# Reshaping a nanobody interface, swap by swap

The target is a lipoyl-binding domain-containing protein from Alphaproteobacteria.

Target sequence: MSKIKAITIPKWGIEMKKGTIGNWLVGVGETISNGDEIVEIETDKITNCFEATSDGKLIKVIANEGEELPVGHLIGLMSDEVVDEVEIEAFISNFMPPTFD

Starting nanobody, numbered sequentially rather than by an antibody scheme: QVQLQESGGGLVQPGGSLRLSCAASGDTSKILLVGWYRQSPGKQRELVATIYGGGNTFHVYSVKGRFTISRENAKNAWYLQMNSLKPEDTGVYYCHAAPLTSPNSWGQGTQVTVSS

Every structure and outcome here is a computed prediction, with nothing measured in a lab.

## CDR3 and CDR1 beside target Lys60 and Ile62

The first design makes the swap Pro99Ile in the binder's CDR3 loop. Owing to it, the complex is predicted to strengthen, and this design becomes the current lead. Both residues form a backbone hydrogen bond to target Lys60, so the visible changes lie elsewhere. Binder Lys30 moves its salt bridge from target Glu89 to Glu85, binder Leu100 settles against Glu89, and binder Thr101 leaves Glu85. Removing proline's rigid ring may let the loop adjust.

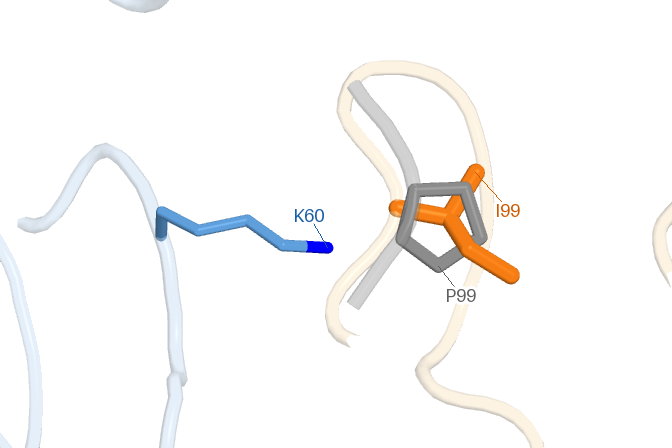
Pro99Ile beside target Lys60, with the old side chain in gray, the new one in orange and the target in blue. Here and below, any dashes link polar atoms that lie close in one sampled model; the text goes by what most predictions agree on, which may be fewer bonds.

Next, Leu33Phe in CDR1 comes with Ala98Phe in CDR3. For this variant, predicted binding improves, and both swaps are carried forward. Phe33 keeps leucine's contacts with target Ile62 and Ile92, while Phe98 rests on Ile62, which alanine only grazed. New backbone hydrogen bonds link binder Gly53 and Gly54 to target Ser93, and binder Leu100 to target Lys60, although binder Lys30 and Leu32 lose contacts. The rings plausibly cover more nonpolar surface, but this design cannot separate their contributions.

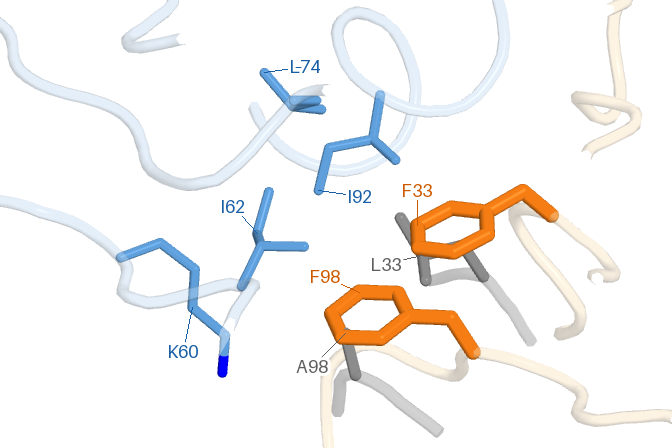
Leu33Phe and Ala98Phe with target Lys60, Ile62, Leu74 and Ile92.

## CDR2 around target Pro97

The Asn56Arg variant, altered in CDR2, is predicted to bind worse, so the swap is dropped. Asparagine hydrogen-bonds to the backbone of target Phe95 and touches Met96. Arginine lies along target Met96 and Pro97 without that bond. A short amide probably meets this stretch of backbone better than a long, charged side chain.

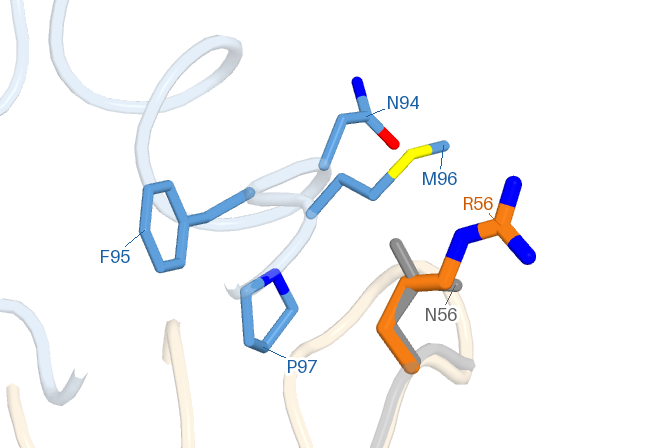
Asn56Arg with target Asn94, Phe95, Met96 and Pro97.

Two positions along, the Phe58Ile variant performs far better in the model than the current lead, and replaces it. Isoleucine retains the contacts with target Pro70 and Pro97 and adds Gly72 and His73. Binder Tyr52 now leans on target Leu74 and hydrogen-bonds to its backbone, while binder Leu47 loses target His73. The smaller, branched side chain may let CDR2 sit closer than the ring allowed.

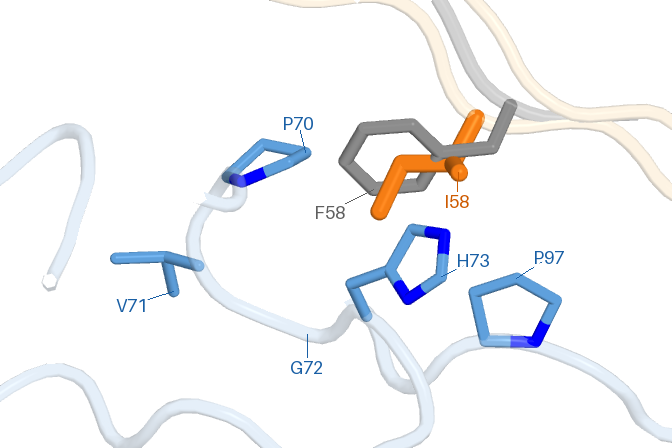
Phe58Ile with target Pro70, Gly72, His73 and Pro97.

## The target helix and its neighboring loops

The next design pairs Leu32Ala in CDR1 with Leu100Ile in CDR3. Under these swaps, modelled binding is worse, and neither is kept. Both positions face the target helix. Ala32 still touches target Ile92 but no longer reaches Glu89. Ile100 keeps target Ile88 and Glu89 and adds Ile92, but loses Glu85 and Lys60, including the backbone hydrogen bond. Binder Phe98 and Thr101 pick up Lys60 and Glu85 respectively, apparently without compensating. Either swap could be responsible.

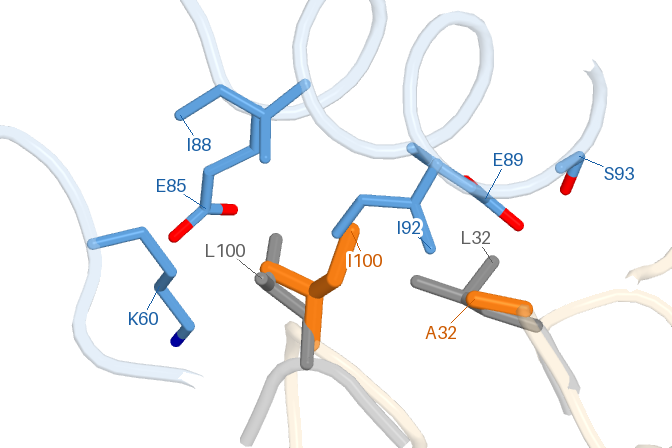
Leu32Ala and Leu100Ile with target Lys60, Glu85, Ile88, Glu89 and Ile92.

Leu32Ile then comes with Tyr52Val in CDR2. Their predicted effect is strongly unfavorable, and the current lead stands. Ile32 trades target Glu89 for Ile62. Val52 touches target His73 and Pro97, but lacks tyrosine's hydrogen bond and its contacts with Leu74 and Phe95. The binder also shifts on the target: its Phe33 moves from Ile92 to His73 and Leu74, and its Thr50 loses a hydrogen bond to His73. Valine may be too small to replace the ring, though the two swaps are not separated.

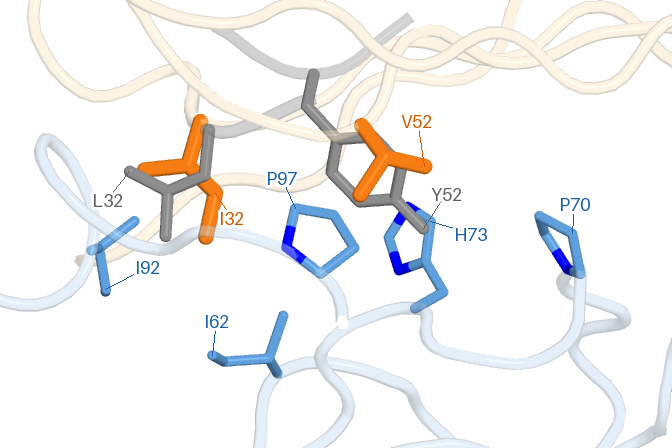
Leu32Ile and Tyr52Val with target Ile62, His73, Ile92 and Pro97, the old binder overlaid on the new pose.

Owing to Phe98Ile in CDR3, the modelled complex weakens greatly, and the swap is discarded. Phenylalanine rests on target Ile62, whereas isoleucine finds no consistent partner. Being hydrophobic seems insufficient here without the reach or flat face of a ring.

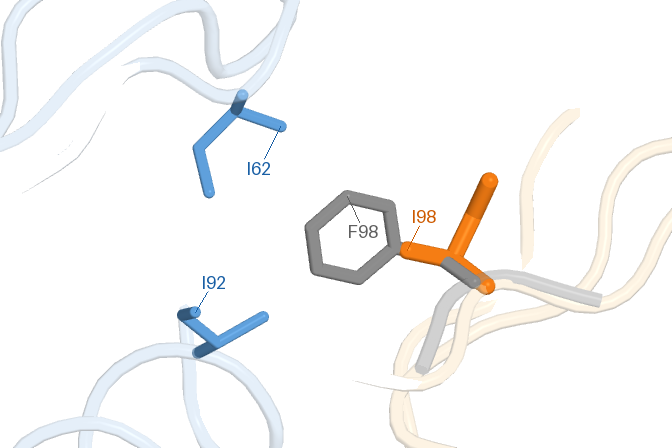
Phe98Ile with target Ile62 and Ile92.

For the Leu32Tyr variant, predicted binding deteriorates sharply, so leucine stays. Tyrosine touches the same target residues, Glu89 and Ile92, but binder Leu100 loses its contact with Glu89. The larger ring may crowd the helix, although so small a change in contacts does not fully explain so large a loss.

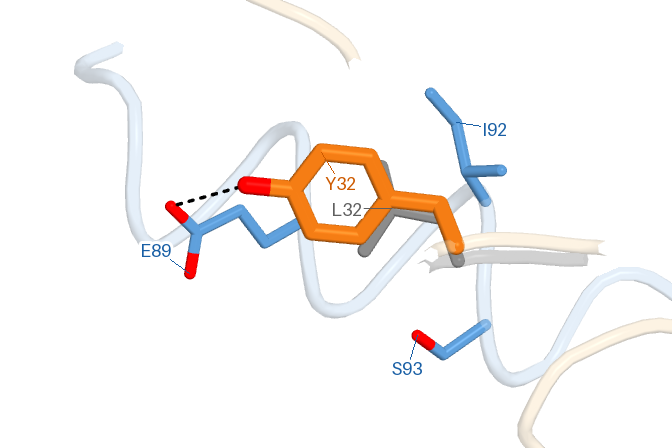
Leu32Tyr with target Glu89, Ile92 and Ser93.

## CDR2 and CDR3 on either side of the helix

The Tyr52Phe variant is expected to bind about as well as the current lead, which stays in place. Without the hydroxyl, the hydrogen bond to target Leu74 disappears. The ring also leaves target Pro97, and binder Asn56 and Ile58 shed some contacts, yet Phe52 still lies against target Leu74 and Phe95. This suggests that the ring matters more than its hydrogen bond.

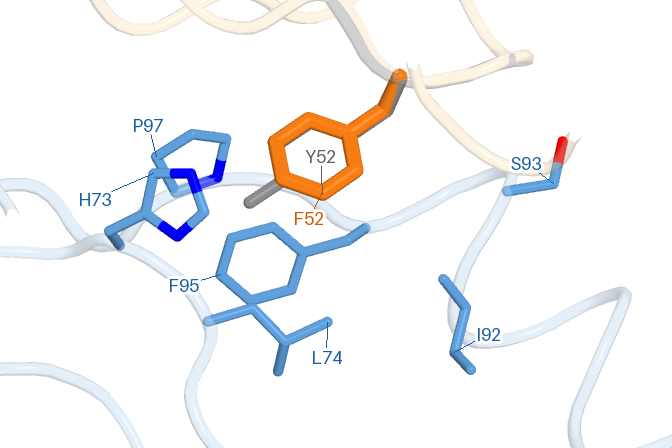
Tyr52Phe with target His73, Leu74, Phe95 and Pro97.

Another design combines Gly54Ser in CDR2 with Phe98Asn in CDR3. It is predicted to perform worse than the current lead and is set aside. Ser54 preserves the backbone bond to target Ser93 and adds a contact with Asn94, while the small, polar Asn98 loses target Ile62. That loss resembles Phe98Ile, but serine may share the cost.

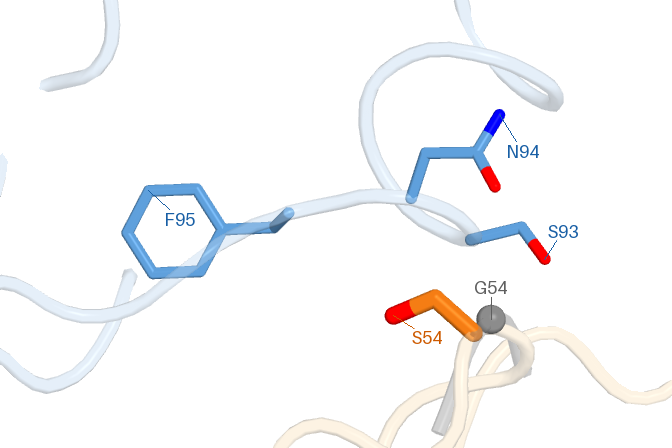
Gly54Ser with target Ser93, Asn94 and Phe95.

Under Asn56Val and Leu100Arg together, computed binding is far worse, and both are dropped. Val56 touches only target Pro97, and its side chain cannot hydrogen-bond to Phe95. Arg100 forms a salt bridge with target Glu89 but gives up Lys60, Glu85 and Ile88. The new charge pair apparently cannot repay the packing and hydrogen bonds lost across the two sites.

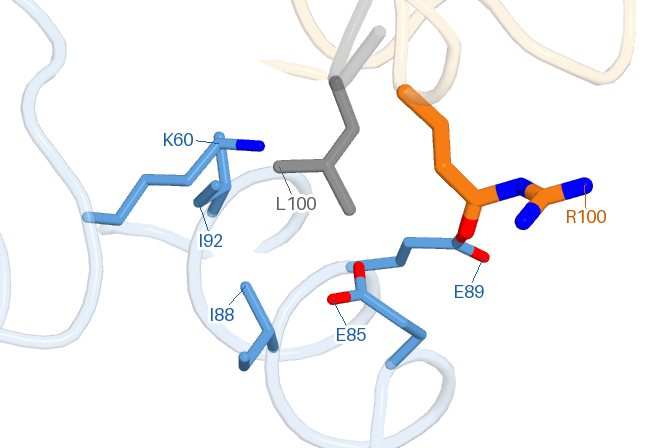
Leu100Arg with target Lys60, Glu85, Ile88 and Glu89.

## Target Ile62 and the CDR2 edge

The predicted effect of Phe98Asp is unfavorable, so phenylalanine remains. Aspartate only brushes target Ile62, and a short, charged side chain is probably a poor partner for that nonpolar surface. The contacts do not explain why it costs less than isoleucine.

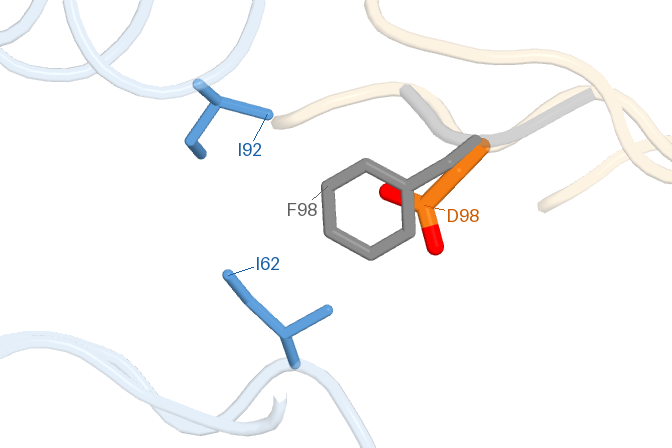
Phe98Asp with target Ile62 and Ile92.

With Phe98Tyr, the modelled complex holds about as well as before, and the current lead is unchanged. Tyrosine rests on target Ile62 just as phenylalanine does. Of the replacements tried for Phe98, only this one preserves both the contact and predicted binding, which points to a preference for an aromatic ring.

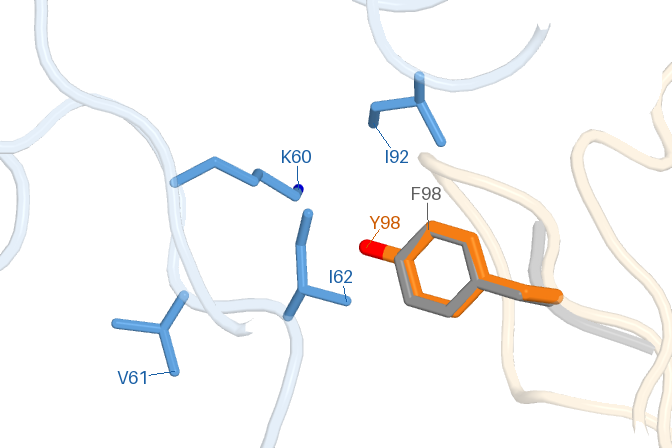
Phe98Tyr with target Lys60, Val61, Ile62 and Ile92.

For the Thr57Ala variant in CDR2, predicted binding is essentially unchanged, and the swap is not adopted. Both residues merely skim target Pro97, so this side chain probably contributes little, despite sitting between two sensitive positions.

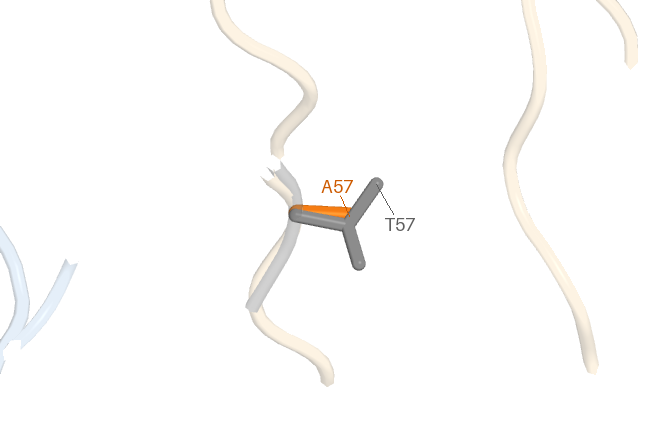
Thr57Ala, with no target residue close enough to be drawn.

The Phe33Ser variant in CDR1 is predicted to bind about as well as the current lead, which is retained. Serine loses the ring's contacts with target Ile62 and Ile92, and binder Tyr52 loses its hydrogen bond to target Leu74. The contacts do not explain this tolerance. It hints that Ala98Phe mattered more in the earlier pair, although that swap is never tested alone.

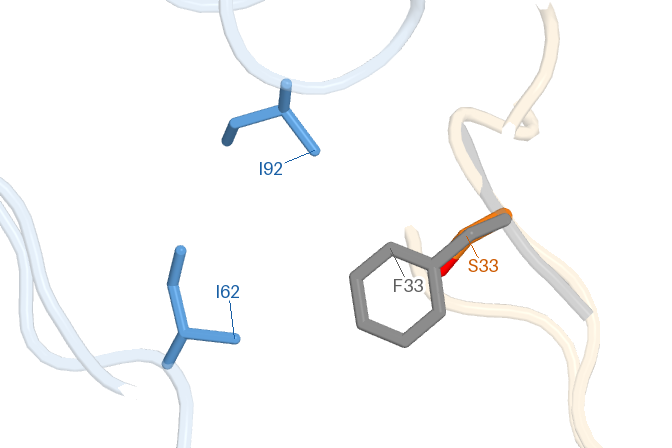
Phe33Ser with target Ile62 and Ile92.

Back in CDR2, the Gly54Arg variant performs worse in the model than the current lead and is not kept. Like serine, arginine preserves the backbone bond to target Ser93 and adds a contact with Asn94. Binder Asn56, however, no longer lies against target Phe95. Glycine's flexibility or small size may help this turn fit.

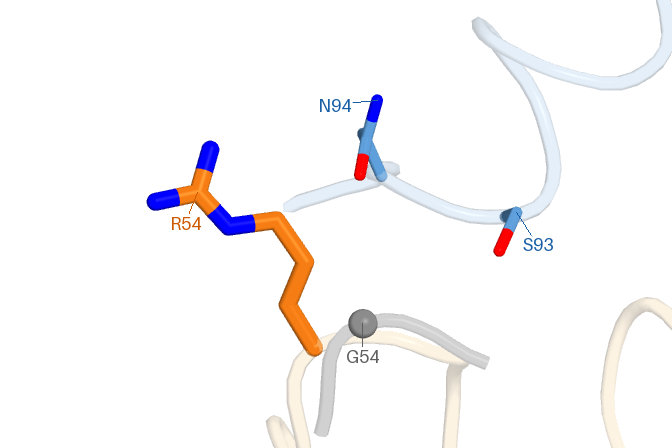
Gly54Arg with target Ser93 and Asn94.

## The whole interface

The best design carries Leu33Phe, Phe58Ile, Ala98Phe and Pro99Ile. It is predicted to bind far better than the starting nanobody, and its interface is modelled with confidence.

Final sequence: QVQLQESGGGLVQPGGSLRLSCAASGDTSKILFVGWYRQSPGKQRELVATIYGGGNTIHVYSVKGRFTISRENAKNAWYLQMNSLKPEDTGVYYCHAFILTSPNSWGQGTQVTVSS

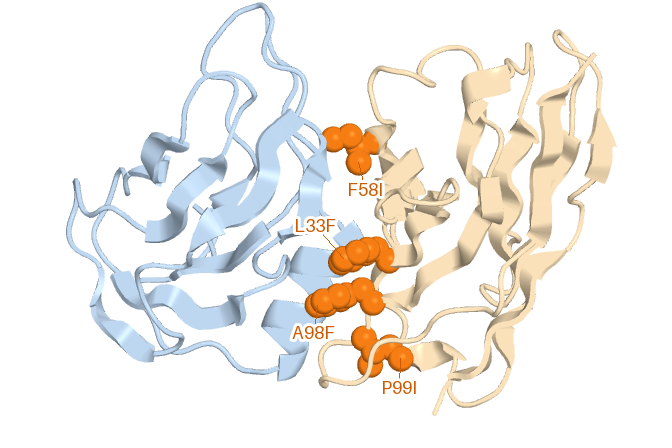
The final complex, with the target in pale blue, the binder in pale orange and the side chains that differ from the start as orange spheres.

The predictions favor a binder that fits closely over this target's nonpolar side chains and hydrogen-bonds to its exposed backbone. In CDR2, that means a compact, branched residue such as isoleucine at 58, against target Pro70, Gly72, His73 and Pro97, and probably an aromatic ring at 52, against Leu74 and Phe95. Binder Gly54 and Asn56 suit the target backbone at Ser93 and Phe95.

In CDR3, the predictions favor phenylalanine or tyrosine at 98 over target Ile62, and isoleucine rather than proline at 99. Leucines at binder positions 32 and 100 suit the target helix, though the evidence for 100 comes only from paired swaps. Binder positions 33 and 57 tolerate smaller residues.

The choices to avoid, by these predictions, are nonaromatic residues at 98, bulky rings at 32 or 58, arginine at 54 or 56, and probably trading Leu100's broad contact for a salt bridge.